Researcher: This site on a MarR family winged helix-turn-helix transcriptional regulator from Raoultibacter mixes small hydrophobic side chains with charged and polar ones. How does a binder cover such a helical surface without burying polar groups unpaired?

The target sequence is: MIDNLISSFEQLHESVEEESRVSIGPYTGRQLMMLSALSSFDSAPTLGEFADHLRCSYQNVRVLVSLLEEQGCVHAEHDPADGRRLRIELTDDGKALTRRVNAHLDAAKQRYANLISEEDIAAFIRVTDAIVEDEGYIKTFVL

The starting minibinder, of 94 residues, is: SSLGISLSDFGGEESKKIFKEYVELARELDAVADNVKTEAEAKEVLRLLGRIQGLLVRAGYIKDPDEKEKLKAVLHEAYDKAFDAYEAYRQANA

Modeller: The starting design has no reliable predicted position on the target. All structures and binding effects here are computed, and none is measured in a laboratory.

Researcher: If the first trial puts Leu49Phe in the binder's helix 2, which way does binding move?

Modeller: Sharply upward, the prediction says, so the mutation is kept. The binder now settles into place, with Phe49 against the target's Ala103 and Ala107. Their small side chains probably leave a shallow hollow that a broad ring fills better than leucine.

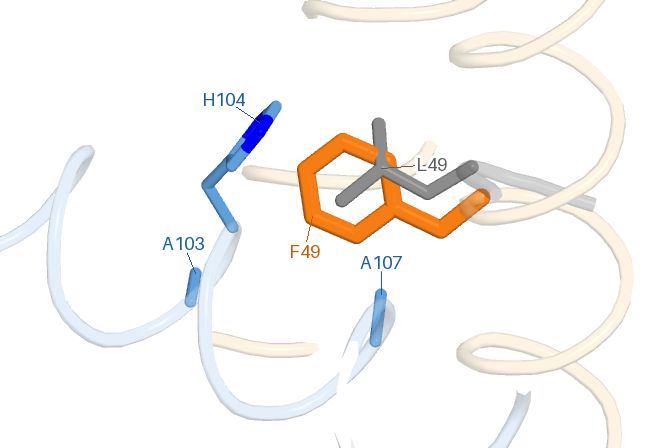
Leu49Phe, with the old side chain in gray, the new in orange, and target Ala103, His104 and Ala107 in blue. These views use one predicted model apiece and draw its polar contacts as dashes; the text follows the consensus of the predictions, so the two can differ.

Researcher: Would Tyr79Ile with Phe83His, in helix 3, bind any differently?

Modeller: Yes, far more weakly in the model, and both are dropped. Tyr79 touches target Ser23 and Arg100 and hydrogen-bonds to His104, while Phe83 rests on target Arg99, Arg100 and Ala103. The variant has no dependable placement. Lost aromatic packing is a plausible cause, but the blame cannot be divided.

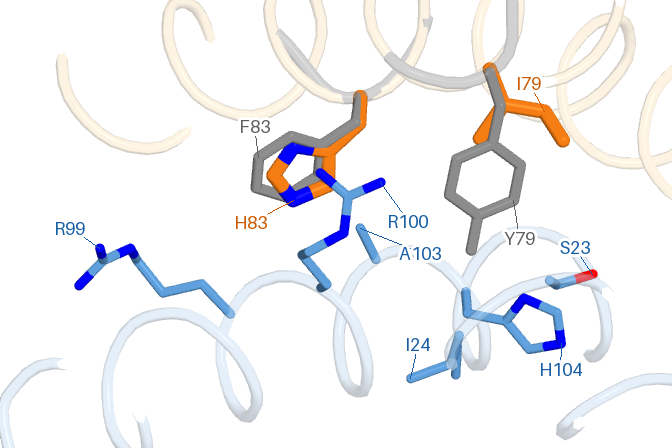
Tyr79Ile and Phe83His, laid onto the earlier pose, near target Ser23, Arg99, Arg100, Ala103 and His104.

Researcher: Is Gly50Glu in helix 2, with Arg90Leu in helix 3, an improvement?

Modeller: No, it is a large predicted step backward. Gly50 grazes target Ala107 and Arg111, and Arg90 grazes target Arg99, Asn102 and Ala103. With both replaced, no convincing complex forms. Glutamate may not fit where glycine sits, though this trial doesn't isolate it.

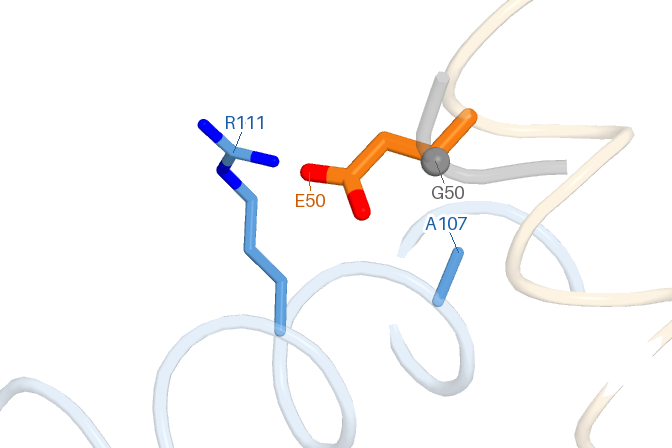
Gly50Glu beside target Ala107 and Arg111.

Researcher: Does Gln53Phe, in helix 2, make it bind better?

Modeller: No, it is predicted to bind far worse. Gln53 lies against target His104 and Arg111, hydrogen-bonding to both side chains and the His104 backbone. Phenylalanine cannot make those bonds, which may be why the binder loses its defined position.

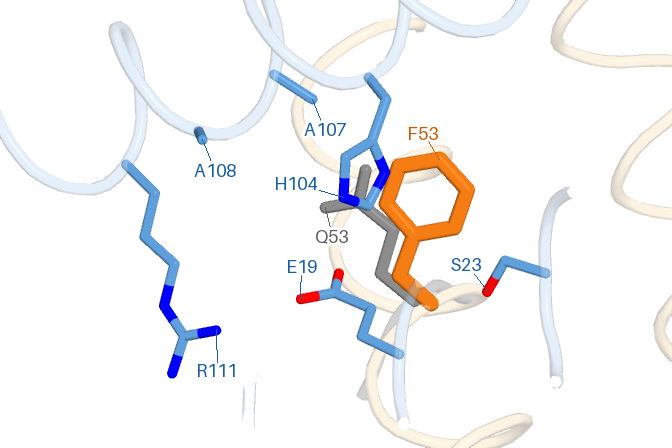
Gln53Phe among target Glu19, Ser23, His104 and Arg111.

Researcher: Is Glu87Asp, in helix 3, better or worse than the best design so far?

Modeller: Better; computed binding improves, and it joins Phe49. Glu87 only leans on target Arg99, whereas Asp87 forms a salt bridge with it. The charge is unchanged, so the shorter side chain presumably positions the carboxylate better.

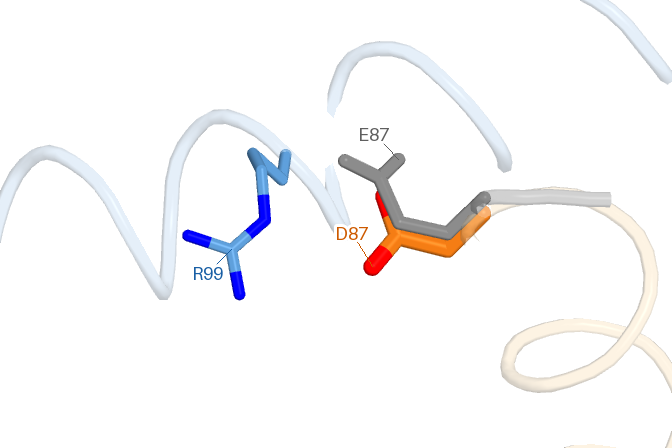
Glu87Asp beside target Arg99.

Researcher: Would His76Gln, in helix 3, hurt binding?

Modeller: Yes, it's predicted to hurt, so His76 stays. The histidine hydrogen-bonds to the backbone of target Val22 and rests against Ser23. Glutamine only skims those residues and Arg100, and binder Leu56 also loses contact with Ser23. The rigid ring may hold this edge in place.

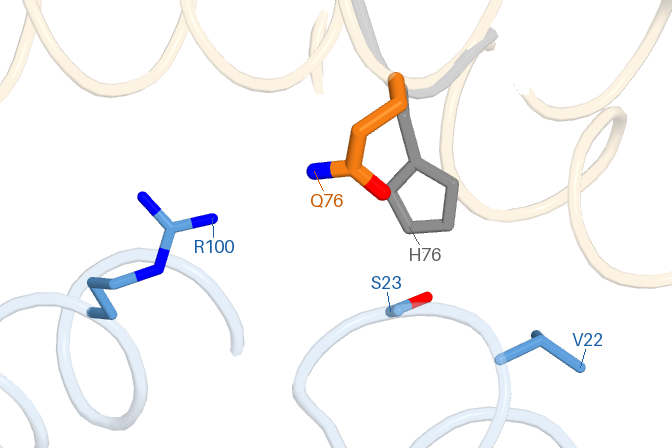
His76Gln near target Val22, Ser23 and Arg100.

Researcher: Suppose helix 2 acquires Lys43His. Where does binding go?

Modeller: Downward, by prediction, so Lys43 remains. Both residues hydrogen-bond to target Gln110 through their own backbone, and histidine adds packing and a side-chain hydrogen bond there. The contacts don't explain the decline.

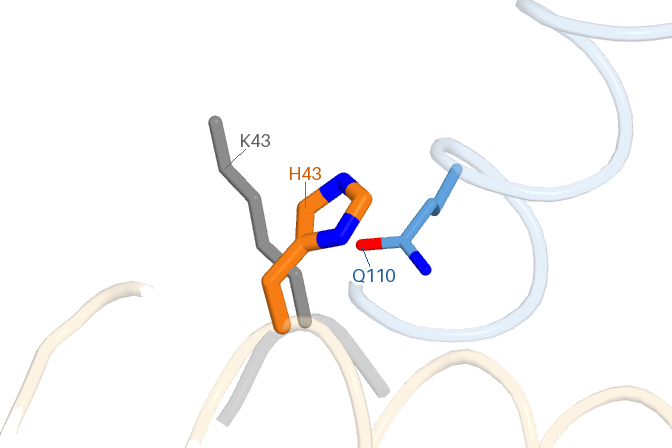
Lys43His beside target Gln110.

Researcher: Would Gln53Asn, in helix 2, change how well it binds?

Modeller: No, predicted binding is essentially the same, and Gln53 is retained. Asparagine keeps the packing and side-chain bond with target His104, but trades the bonds to its backbone and Arg111 for one to Ser23. Binder Val57 and Tyr61 gain contacts with target Glu18, while binder Phe49, Leu56 and His76 lose some of theirs. These shifts seem to cancel.

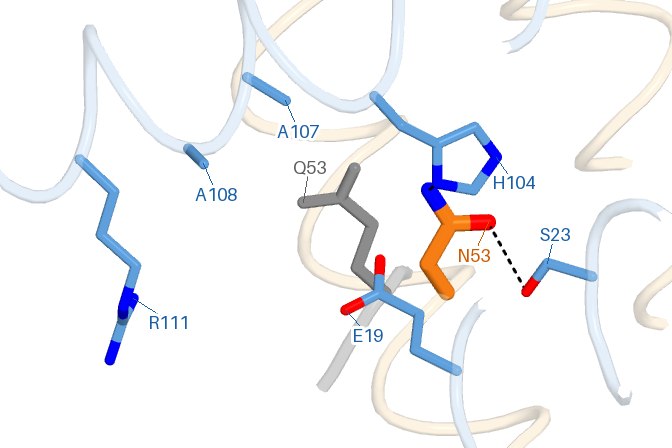
Gln53Asn among target Glu19, Ser23, His104 and Arg111.

Researcher: Does Phe49Ser, in helix 2, improve on the best design so far?

Modeller: No, the model makes it a major setback. Phe49 covers target Ala103, His104 and Ala107, and with serine the binder's placement becomes uncertain. A small hydroxyl side chain probably leaves that patch uncovered.

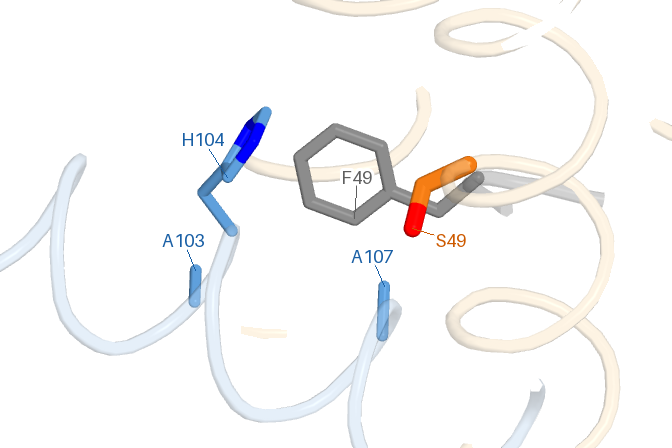
Phe49Ser, laid onto the earlier pose, with target Ala103, His104 and Ala107.

Researcher: Do Tyr61Arg in helix 2 and Arg90Asn in helix 3 together help?

Modeller: Yes, predicted binding goes up, and both carry forward. Tyr61 has no lasting target contact, but Arg61 forms a salt bridge with target Glu18. Asn90 sits free, giving up the salt bridge that Arg90 by now makes with target Asp106. The new pairing may outweigh the lost one, though neither mutation appears alone.

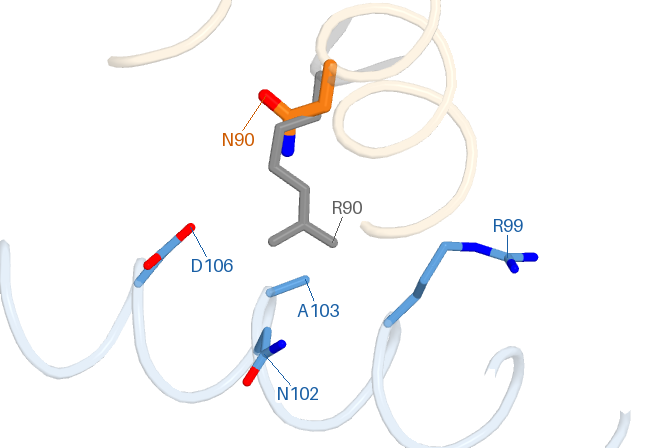
Arg90Asn near target Arg99, Asn102, Ala103 and Asp106.

Researcher: Is Arg47Gly with Phe49His, both in helix 2, a better or worse choice?

Modeller: Worse; modelled binding drops, and neither is kept. Position 47 just brushes target Gln110 either way. His49 makes only glancing contact with target Ala103, His104 and Ala107, where phenylalanine sits snugly, and binder Gln53 loses its bond to Arg111. A smaller, more polar ring may suit the alanines poorly, and glycine may also loosen the helix.

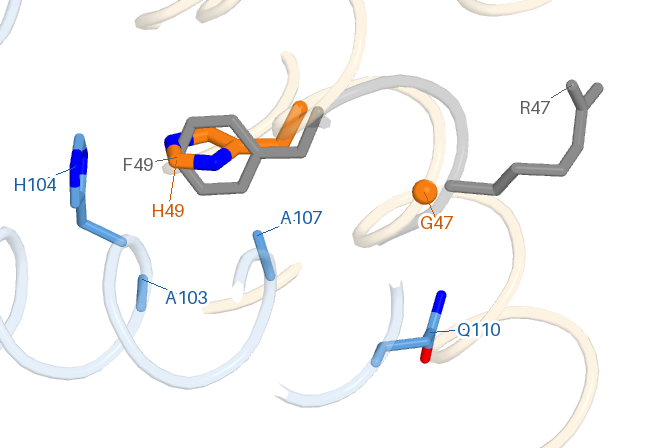
Arg47Gly and Phe49His with target Ala103, His104, Ala107 and Gln110.

Researcher: Would Gly60Ala, in helix 2, do any harm?

Modeller: No, no real effect is expected, and Gly60 stays. The added methyl turns a faint touch on target Val22 into packing, apparently too little to matter.

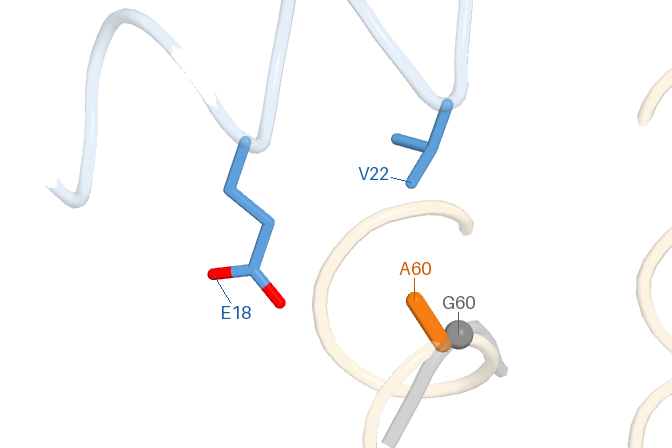
Gly60Ala near target Glu18 and Val22.

Researcher: Which direction would Leu46His, in helix 2, take binding?

Modeller: Steeply downward in the prediction. Leu46 lies across target Asp106, Ala107 and Gln110; histidine still meets the first two and hydrogen-bonds to Gln110. Binder Gln53 and Leu56 gain contacts with target Ala108 and Val22, respectively. But the binder loses its links from Lys43 to Gln110, Arg61 to Glu18 and Tyr86 to Asp106, suggesting that the polar ring shifts the whole interface.

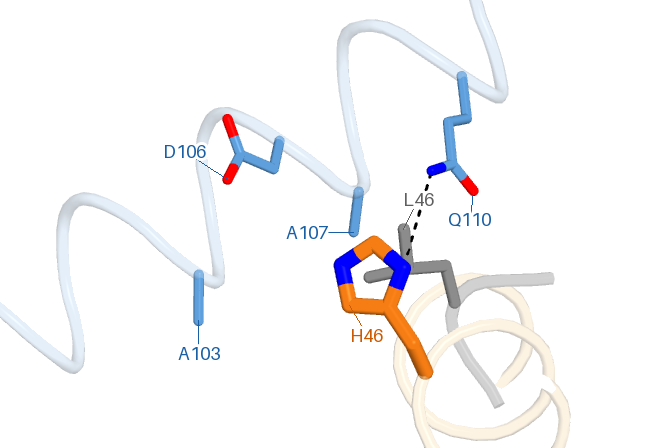
Leu46His with target Ala103, Asp106, Ala107 and Gln110.

Researcher: Would Ile52Ala in helix 2, plus Lys72Leu in helix 3, bind differently?

Modeller: Yes, more strongly as modelled, and both are adopted. Neither residue at 52 steadily contacts the target. Leu72 just reaches target Val22, which lysine doesn't, and binder Tyr79 gains packing against target His104. The helices may settle more favorably, but the contacts give neither mutation clear credit.

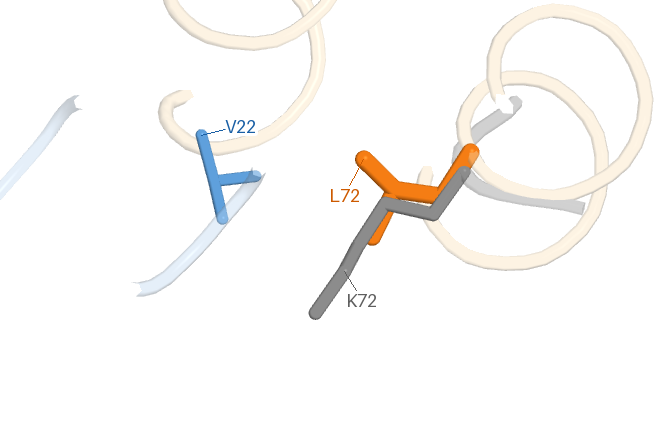
Lys72Leu beside target Val22.

Researcher: Is Gln53His in helix 2, with Asp87Ala in helix 3, an advance?

Modeller: No, it is predicted to be much worse. His53 turns toward target Glu19 and Ser23, still touching His104 but losing the hydrogen bonds to it and Arg111. Ala87 forfeits the salt bridge with target Arg99, and binder His76 lets go of Val22 and Ser23. Either mutation, or both, could be responsible.

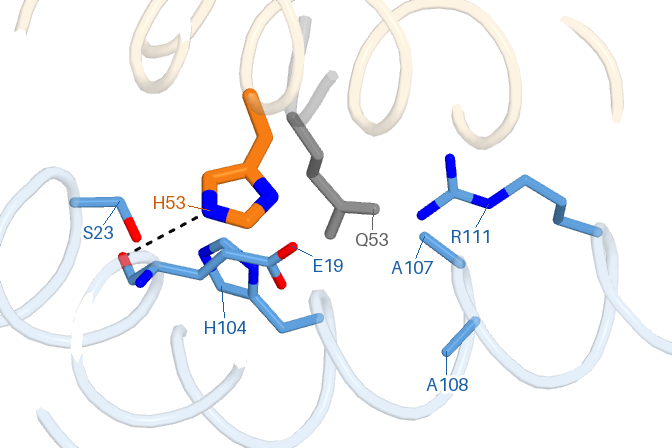
Gln53His among target Glu19, Ser23, His104 and Arg111.

Researcher: Would Phe83Trp, in helix 3, weaken binding?

Modeller: Yes, it's expected to, so Phe83 stays. Both rings rest on target Arg99, Arg100 and Ala103, and binder Tyr79 even gains contact with Arg100. Tryptophan may be too bulky, but the contacts show no clear cause.

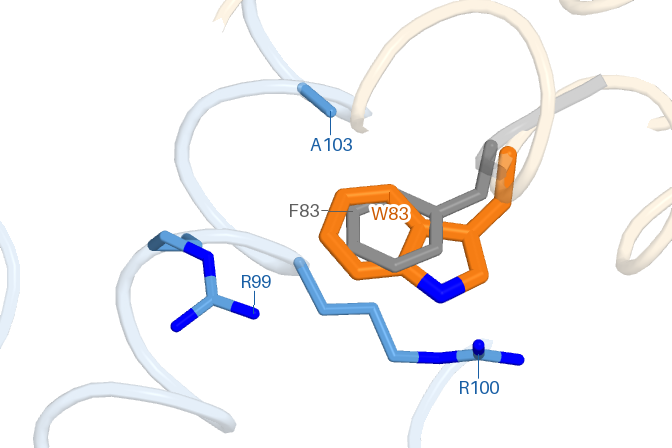
Phe83Trp with target Arg99, Arg100 and Ala103.

Researcher: Which design comes out best overall?

Modeller: The one carrying Leu49Phe, Ile52Ala, Tyr61Arg, Lys72Leu, Glu87Asp and Arg90Asn. It has a confidently modelled interface and is predicted to bind far better than the start.

Its sequence is: SSLGISLSDFGGEESKKIFKEYVELARELDAVADNVKTEAEAKEVLRLFGRAQGLLVRAGRIKDPDEKEKLLAVLHEAYDKAFDAYDAYNQANA

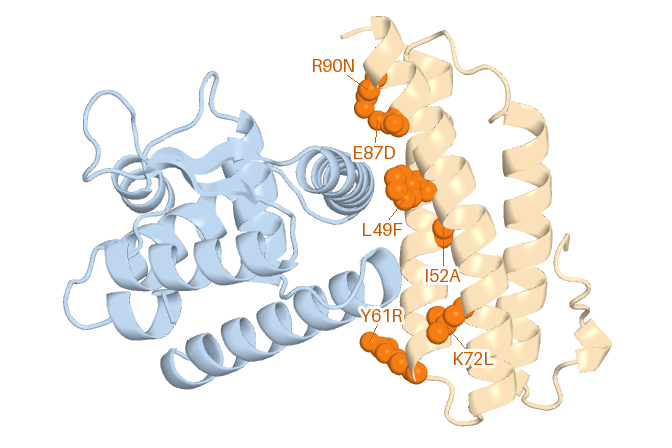
The final complex, with the target in pale blue, the binder in pale orange, and side chains that differ from the start as orange spheres.

Researcher: What does this target want from a binder?

Modeller: On helix 2, the predictions favor nonpolar cover for the target's alanines: phenylalanine at 49 over Ala103 and Ala107, with leucine at 46 alongside. They favor an amide at 53 that hydrogen-bonds to target His104, with glutamine and asparagine about equal.

On helix 3, they favor keeping His76 against target Val22 and Ser23. The best design also lays Tyr79, Phe83 and Tyr86 along the target's Arg99 to Asp106 stretch. Complementary charges surround this core, pairing binder Arg61, Asp80 and Asp87 with target Glu18, Arg100 and Arg99, respectively.

The predictions disfavor serine at 49, histidine at 43 or 46, phenylalanine at 53, glutamine at 76 and tryptophan at 83. Paired mutations also suggest caution with glutamate at 50, isoleucine at 79, alanine at 87 and histidine at 49, 53 or 83. An added contact does not by itself mean better predicted binding, so check what happens across the rest of the interface.